# Fitting a nanobody to a charged surface of ribosome hibernation promoting factor

A protein surface crowded with charges is an awkward thing to bind. Its side chains are already well served by water, and a binder must replace the interactions it displaces while keeping like charges apart. This site on ribosome hibernation promoting factor from Mailhella posed that problem, with lysines, arginines, aspartates and a few tyrosines spread over helices and an adjoining loop. The binder was a nanobody of 120 residues.

Target sequence: MQIEVVFRNLTPSDPLKNYALKRFQKIDRMVGDEEAKLLVTLSMESNRPKVDLLLTGQDVNFAASERNDDMYAAIDLCNDRIGQQLRKASERRSQINRDTMVNALGEADE

Starting nanobody: QVQLQESGGGLVQPGGSLRLSCTASESLSSLRFMGWYRQISGKERELVARIYMFSGSIDYSDSVKGRFTITRDNTKNTVYLQMNSLKRGDTAVYYCNALLERGDELDDIWGQGTQVTVSS

Predicted structure:
Amino acid sequence: MQIEVVFRNLTPSDPLKNYALKRFQKIDRMVGDEEAKLLVTLSMESNRPKVDLLLTGQDVNFAASERNDDMYAAIDLCNDRIGQQLRKASERRSQINRDTMVNALGEADE
Amino acid sequence: QVQLQESGGGLVQPGGSLRLSCTASESLSSLRFMGWYRQISGKERELVARIYMFSGSIDYSDSVKGRFTITRDNTKNTVYLQMNSLKRGDTAVYYCNALLERGDELDDIWGQGTQVTVSS
Repeated sequence: MQIEVVFRNLTPSDPLKNYALKRFQKIDRMVGDEEAKLLVTLSMESNRPKVDLLLTGQDVNFAASERNDDMYAAIDLCNDRIGQQLRKASERRSQINRDTMVNALGEADE
Repeated sequence: QVQLQESGGGLVQPGGSLRLSCTASESLSSLRFMGWYRQISGKERELVARIYMFSGSIDYSDSVKGRFTITRDNTKNTVYLQMNSLKRGDTAVYYCNALLERGDELDDIWGQGTQVTVSS
């Protein structure tokens, strides 16, 4: 998976970029599609930090958005949100198609 | 590997108080943050409170602000969640959570969870 970090209405920050890359590394392992792309947009809207995620790939299309007074916290909340979406999608697929259930698809807490 | 050991859950009446504890198997200084999530039945896991070890900054969910307080004791490698003015809507499994920075990786560590039930 390719992870791209962009800054909008915000001076680019290597510490923020590096944190986002490290934090979302686990999403790469959950998706398992090397052609997938995660776009991370770090921005300020109305003087509040905002993080937008767009995950696209073959059979993969998820988005998440979080605001917080702290950009690092917004990144953490987005990671939680996208992880939840990926878990839900895996569960729905397993319920519809019993032969394809994959326990390894992204329970971070094991 | 860092392990988290939780305690302090249980049954309490509305308006009551409980104190949760979570002890890390390593120094808190090796963690980026430590805190609590909860899962209310039928809902997704949500943040309750988080303390960042380097800065001391604390983030609370809006639903618990003014009622819950997170604190730490570095000598015991422990964080505490003091839960006051408990409501039926606070009934959930409460999970301790920490973020470990190890080289180029950030690793989420989770406790097993402890049940908090608010009922009369």

All structures were predicted, and every verdict on binding was computed from them rather than measured. Numbering runs sequentially along each chain, not by an antibody scheme. Each variant was made from, and compared with, the best design so far, called the parent.

In the starting model, the nanobody's third binding loop, CDR3, lay against target Tyr19, Lys22 and Arg23. CDR1 touched target Tyr19 and Asp76, CDR2 reached target Asn68 and Asp76, and the framework met target Asp80, Gln84 and Arg87.

## 1. p.Gly56Lys + p.Gly103Ser

Replacing a glycine in CDR2 and another in CDR3 was predicted to strengthen binding, and this variant became the parent. Binder position 56 had no steady contact before or after. Gly103 had only grazed target Lys22, whereas Ser103 formed a backbone hydrogen bond with it, as did neighbouring binder Arg102. Serine is less flexible than glycine and may have steadied the loop, although neither swap was tested alone.

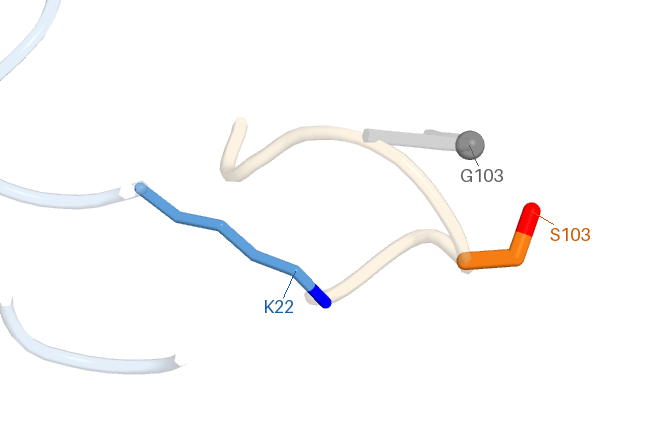
The p.Gly103Ser swap beside target Lys22, with the old side chain in gray, the new one in orange and target residues in blue. In every panel, a dashed line is a polar contact in that particular model; the text counts only contacts that most of the models share.

## 2. p.Leu106Arg

This CDR3 swap was predicted to be advantageous and was carried forward. Leu106 had rested against target Tyr19, Lys22 and Arg23, while the longer, polar arginine hydrogen-bonded to target Gln25 instead. Binder Glu101 lost its salt bridge to target Lys22, but binder Phe33, Ser55 and Ser57 gained contacts with target Arg23, Asp70 and Asn68, respectively. Like charges also separated: binder Glu44 from target Glu91, and binder Arg50 from target Arg23. The benefit may therefore have come from a resettling of the whole interface.

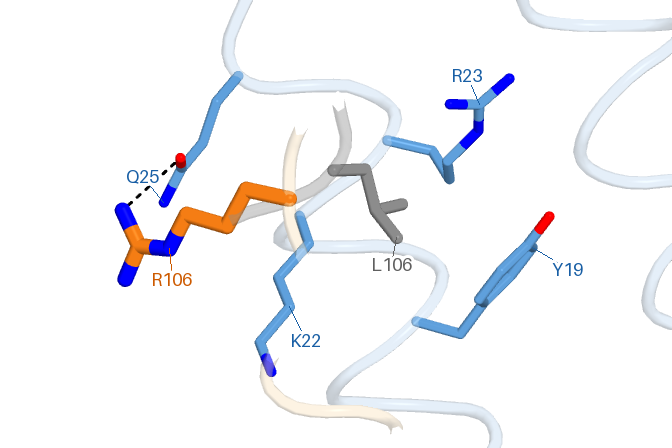
The p.Leu106Arg swap with target Tyr19, Lys22, Arg23 and Gln25.

## 3. p.Tyr52Leu

Leucine at this CDR2 position was predicted to be severely damaging, so the parent stayed. Tyr52 had packed against target Tyr72 and Ala73 while hydrogen-bonding to target Asp76. With leucine, the nanobody could not be placed reliably. Leucine is hydrophobic but has neither a flat ring nor a hydroxyl, which suggested that this spot needed more than nonpolar bulk.

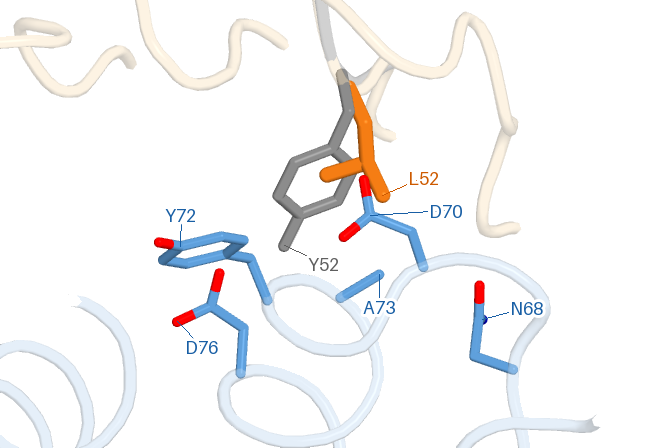
The p.Tyr52Leu variant laid onto the parent's pose, with target Asn68, Asp70, Tyr72, Ala73 and Asp76.

## 4. p.Leu99Asp + p.Ser103Asp + p.Arg106Tyr

These three CDR3 swaps were predicted to weaken binding sharply and were dropped. In the parent, Leu99 lay against target Tyr19 and Arg23, Ser103 bonded with target Lys22, and Arg106 with target Gln25. The variant gave no trustworthy pose. Aspartates might seem to suit a basic helix, but a charge at 99 would be costly to bury where leucine had packed. That is only one possible cause among the three swaps.

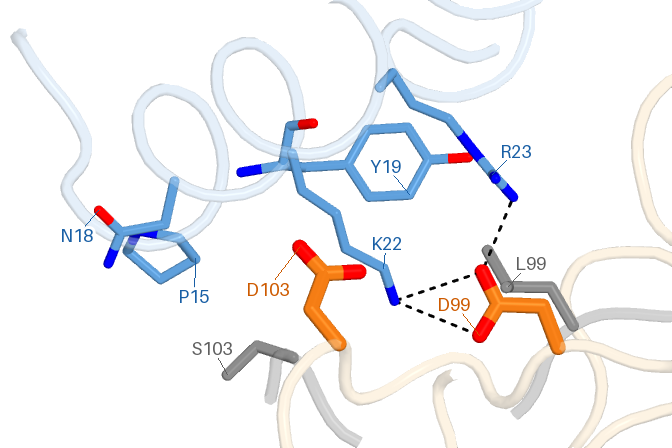
The p.Leu99Asp + p.Ser103Asp swaps with target Pro15, Asn18, Tyr19, Lys22 and Arg23.

## 5. p.Arg106Tyr

On its own, this CDR3 swap was predicted to be damaging, and it was not kept. Tyrosine gave up the hydrogen bond to target Gln25 and lay against target Tyr19, Lys22 and Arg23, much as leucine had. Binder Glu101 and Arg102 regained their links to target Lys22, and binder Phe33 moved from target Arg23 to Asp76. In CDR2, however, Ser55 lost its packing against target Asp70 and Ser57 its bond to target Asn68. Those distant losses may have outweighed the local gains.

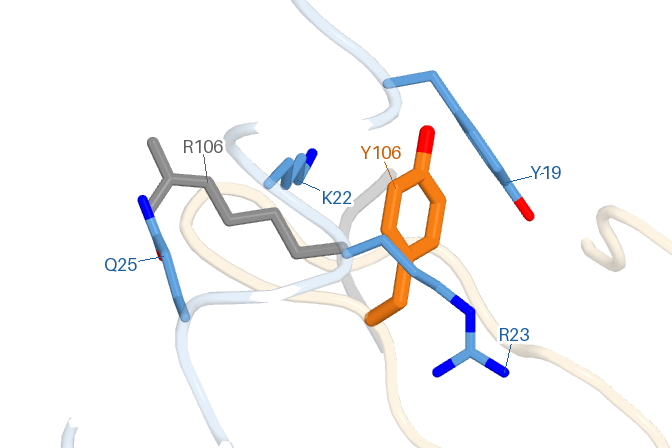
The p.Arg106Tyr swap with target Tyr19, Lys22, Arg23 and Gln25.

## 6. p.Arg32Ser + p.Ser57Gln

A large loss of binding was predicted for this CDR1 and CDR2 pair, which was discarded. Arg32 had packed against target Tyr19 and Tyr72, and Ser57 had hydrogen-bonded to target Asn68. No dependable pose remained. Arginine's long chain and flat, charged tip suit aromatic rings, and serine may have been too short to substitute, though the larger residue at 57 could also have contributed.

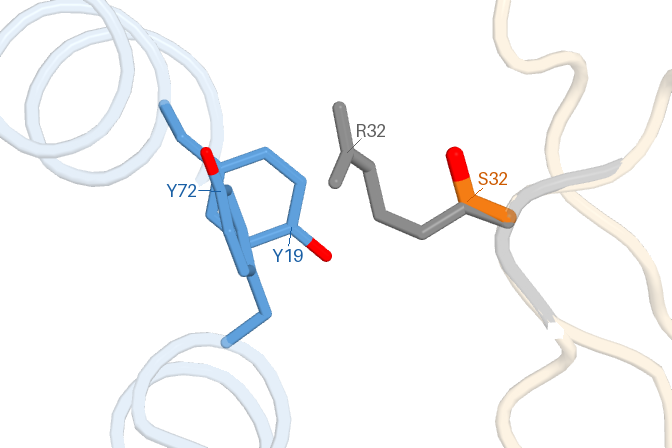
The p.Arg32Ser swap, with the variant laid onto the parent's pose beside target Tyr19 and Tyr72.

## 7. p.Arg50Lys + p.Ser55His + p.Ser103Phe

Together, two CDR2 swaps and one in CDR3 were predicted to be highly damaging, leaving the parent in place. Arg50 had formed a salt bridge with target Asp80, Ser55 had nestled against and hydrogen-bonded to target Asp70, and Ser103 had bonded with target Lys22. The variant's placement was uncertain. Lysine keeps the charge but lacks arginine's forked hydrogen-bonding tip, and rings in place of serines may have crowded the interface.

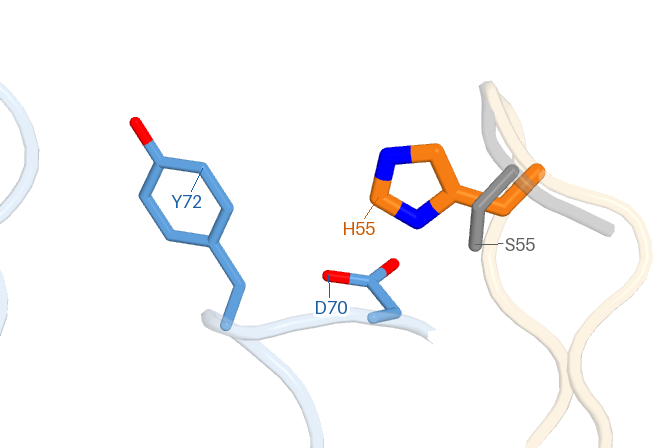
The p.Ser55His swap, with the variant laid onto the parent's pose beside target Asp70 and Tyr72.

## 8. p.Arg50Lys + p.Tyr52Gly + p.Asp59Tyr

This triple CDR2 variant was predicted to bind far more weakly and was set aside. It altered the residues that held target Asp80 (Arg50), target Tyr72, Ala73 and Asp76 (Tyr52), and target Asn68 and Leu77 (Asp59). No convincing pose was found. Given variant 3, losing the tyrosine may have been enough, so little could be inferred about the other two swaps.

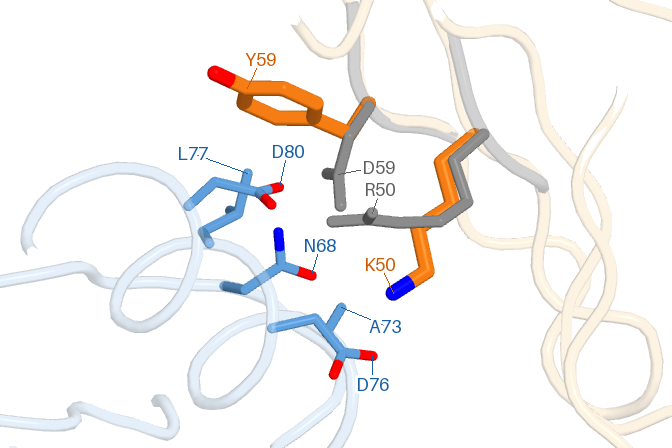
The p.Asp59Tyr + p.Arg50Lys swaps, with the variant laid onto the parent's pose near target Asn68, Ala73, Asp76, Leu77 and Asp80.

## 9. p.Tyr52Met + p.Ser103His + p.Asp108Ser

One swap in CDR2 and two in CDR3 were predicted to weaken binding, and the parent was retained. The nanobody shifted, with Met52 resting on target Asp70 instead of filling tyrosine's place. His103 lost the bond with target Lys22, and Ser108 could not replace aspartate's salt bridge to target Arg23. Binder Arg32 left target Tyr19, binder Arg50 left target Asp80, and binder Phe33 slid from target Arg23 to Ala73. Removing anchors from both loops probably allowed the drift.

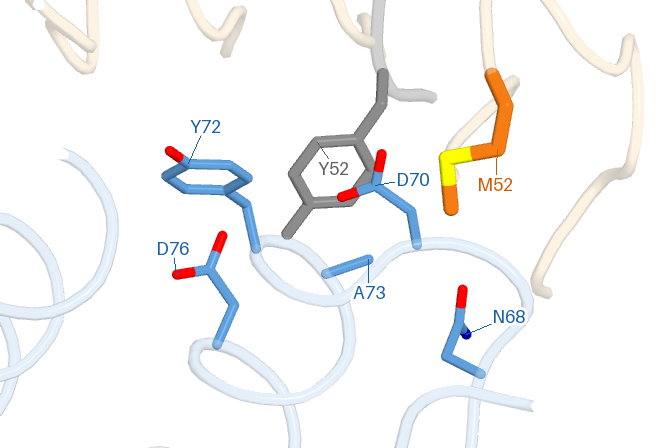
The p.Tyr52Met swap with target Asn68, Asp70, Tyr72, Ala73 and Asp76.

## 10. p.Asp59Met + p.Asp107Glu

These swaps, in CDR2 and CDR3, were predicted to be very damaging and went no further. Asp59 had hydrogen-bonded to target Asn68 and packed against target Leu77, while Asp107 had only brushed target Lys26. The variant could not be positioned with confidence. Methionine might suit a neighbouring leucine but is a poor hydrogen-bond partner, making position 59 the likelier, though unproven, cause.

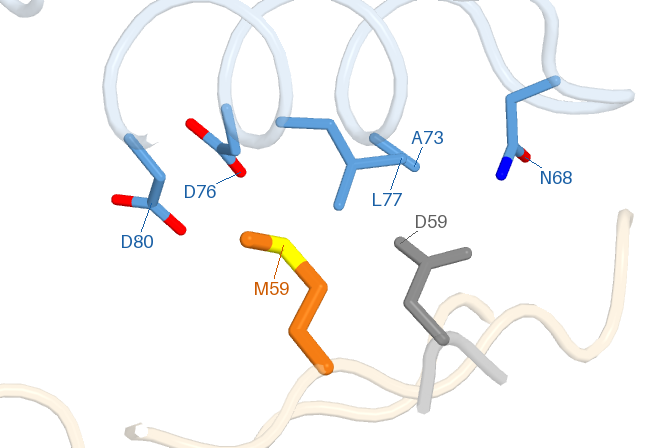
The p.Asp59Met swap with target Asn68, Ala73, Asp76, Leu77 and Asp80.

## 11. p.Phe54Arg + p.Ser57Val + p.Glu105Asp

Stronger binding was predicted for these two CDR2 swaps and one CDR3 swap, and the variant became the parent. Val57 exchanged serine's hydrogen bond to target Asn68 for packing against target Asp69 and Asp70. Binder position 54 made no steady contact either way, and shortening 105 removed a faint touch on target Lys22. Valine may have fitted the target loop more snugly, and Arg54 may have complemented its negative charge from a distance, but the effects were not separated.

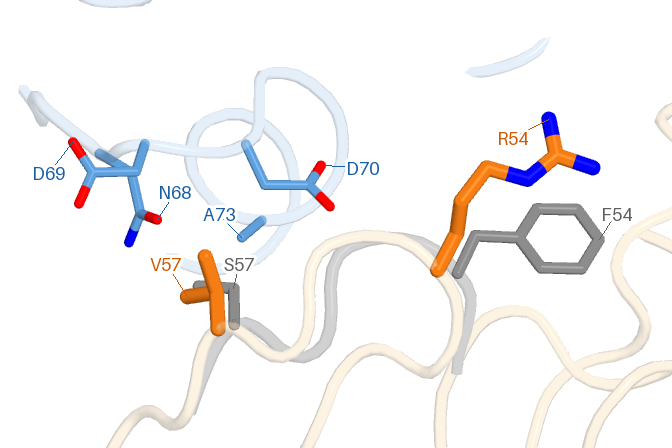
The p.Ser57Val + p.Phe54Arg swaps with target Asn68, Asp69, Asp70 and Ala73.

## 12. p.Arg32Gly + p.Arg106Trp

Replacing these CDR1 and CDR3 arginines was predicted to weaken binding greatly, and neither swap was kept. Arg106 by now only skimmed target Lys22, whereas tryptophan spread across target Asn18, Tyr19 and Lys22. Gly32, however, lost arginine's packing against target Tyr19 and Tyr72. As in variant 6, the decline accompanied removal of Arg32, suggesting that it mattered, although tryptophan could not be cleared of blame.

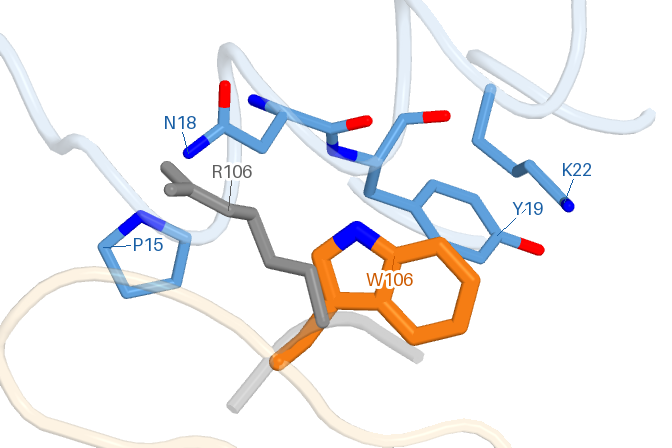
The p.Arg106Trp swap, with the parent laid onto the new pose near target Pro15, Asn18, Tyr19 and Lys22.

## 13. p.Phe33Trp + p.Arg106Thr

This CDR1 and CDR3 combination was predicted to be strongly damaging and was rejected. Phe33 had lightly touched target Tyr19, Arg23 and Asp76, and tryptophan gained a hydrogen bond to Asp76. Thr106 packed against target Lys22, which arginine had only grazed. Meanwhile, Tyr37 in the binder's framework lost its hydrogen bond to target Asp80. The larger ring may have disturbed that bond, but the contacts did not fully explain so large a drop.

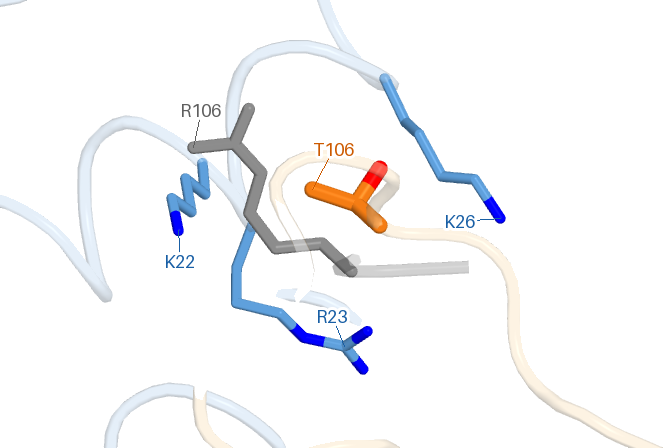
The p.Arg106Thr swap, with the parent laid onto the new pose near target Lys22, Arg23 and Lys26.

## 14. p.Arg106Tyr

In the current parent, this CDR3 swap was predicted to be advantageous, and it was carried forward. Where arginine had hardly engaged target Lys22, tyrosine packed against target Tyr19 and Lys22 and made a backbone hydrogen bond with target Arg23. Binder Asp105 gained a backbone hydrogen bond with target Lys26.

The same swap had been unfavorable in variant 5. This time arginine had no bond to target Gln25 to give up, and CDR2, now carrying Val57, kept its contacts. The value of tyrosine apparently depended on the rest of the binder.

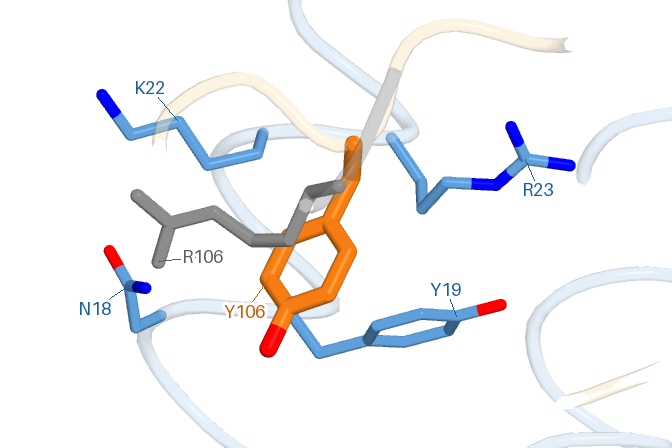
The p.Arg106Tyr swap with target Asn18, Tyr19, Lys22 and Arg23.

## 15. p.Asp59Gly + p.Asp104Ser

Removing these aspartates from CDR2 and CDR3 was predicted to weaken binding, so the parent stood. Gly59 lost both the hydrogen bond to target Asn68 and the packing against target Leu77. Binder position 104 made only glancing contact with target Lys22 before and after. The visible loss thus pointed to position 59, consistent with variants 8 and 10.

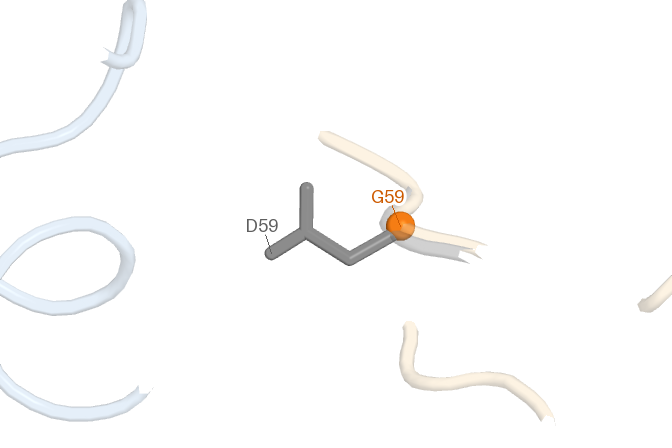
The p.Asp59Gly swap, with the parent laid onto the new pose and no target residue close enough to be drawn.

## 16. p.Asp104Gly + p.Asp107Glu

This pair of CDR3 swaps was predicted to be damaging and was not adopted. Gly104 traded a slight touch on target Lys22 for a backbone hydrogen bond with target Asn18. Glu107, despite keeping its charge, lost the salt bridge that Asp107 now made with target Lys26. The backbone bonds of binder Asp105 and Tyr106 also disappeared, as did the packing of binder Tyr37 against target Asp80. Glycine's flexibility or glutamate's extra length may have put the loop out of register.

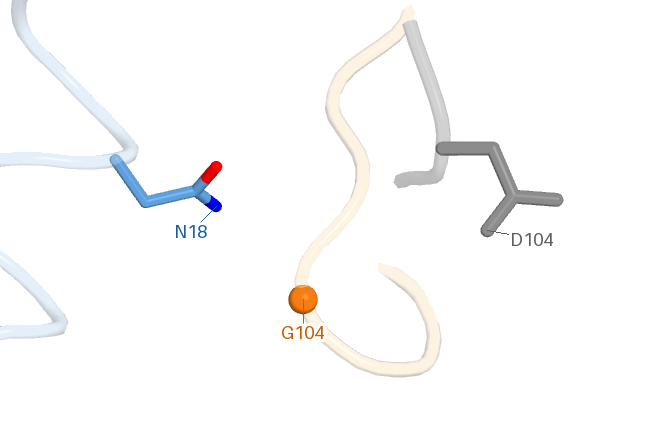
The p.Asp104Gly swap, with the parent laid onto the new pose near target Asn18.

## The resulting design

The best design was variant 14, which differed from the start by p.Phe54Arg + p.Gly56Lys + p.Ser57Val + p.Gly103Ser + p.Glu105Asp + p.Leu106Tyr. It had a confidently modelled interface and was predicted to bind far more strongly than the starting nanobody.

Final sequence: QVQLQESGGGLVQPGGSLRLSCTASESLSSLRFMGWYRQISGKERELVARIYMRSKVIDYSDSVKGRFTITRDNTKNTVYLQMNSLKRGDTAVYYCNALLERSDDYDDIWGQGTQVTVSS

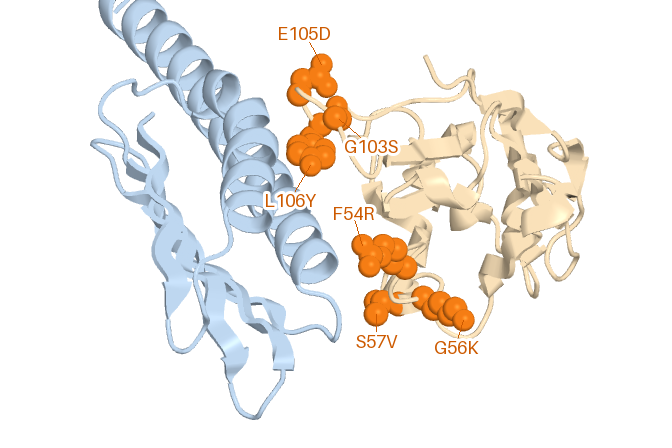
The whole final complex, with the target in pale blue, the binder in pale orange and the side chains that differ from the start as orange spheres.

## What this target wants from a binder

On the target's acidic side, the predictions favored short or precisely placed polar groups supported by packing. The clearest case was binder Tyr52, with its ring against target Tyr72 and Ala73 and its hydrogen bond to target Asp76. Around it, binder Arg50 and Tyr37 held target Asp80, binder Asp59 met target Asn68 and Leu77, and the compact Ser55 and Val57 fitted the target loop at Asp69 and Asp70.

Along the basic helix, the predictions favored packing flanked by acids. Binder Leu99 and Tyr106 covered target Tyr19, Lys22 and Arg23, while binder Asp107 and Asp108 paired with target Lys26 and Arg23. Binder Arg32 spanned the two regions through target Tyr19 and Tyr72. Farther out, binder Glu44 paired with target Arg87, though it again sat near the like charge of target Glu91.

The predictions argued most directly against replacing Tyr52. Variants that shortened Arg32, removed Asp59, put a charge at 99 or substituted the look-alikes Lys50 and Glu107 also fared poorly, although always alongside other swaps. A new local contact was a poor guide when established ones were lost elsewhere, and tyrosine at 106 was favored over arginine only after the changes at 54, 57 and 105.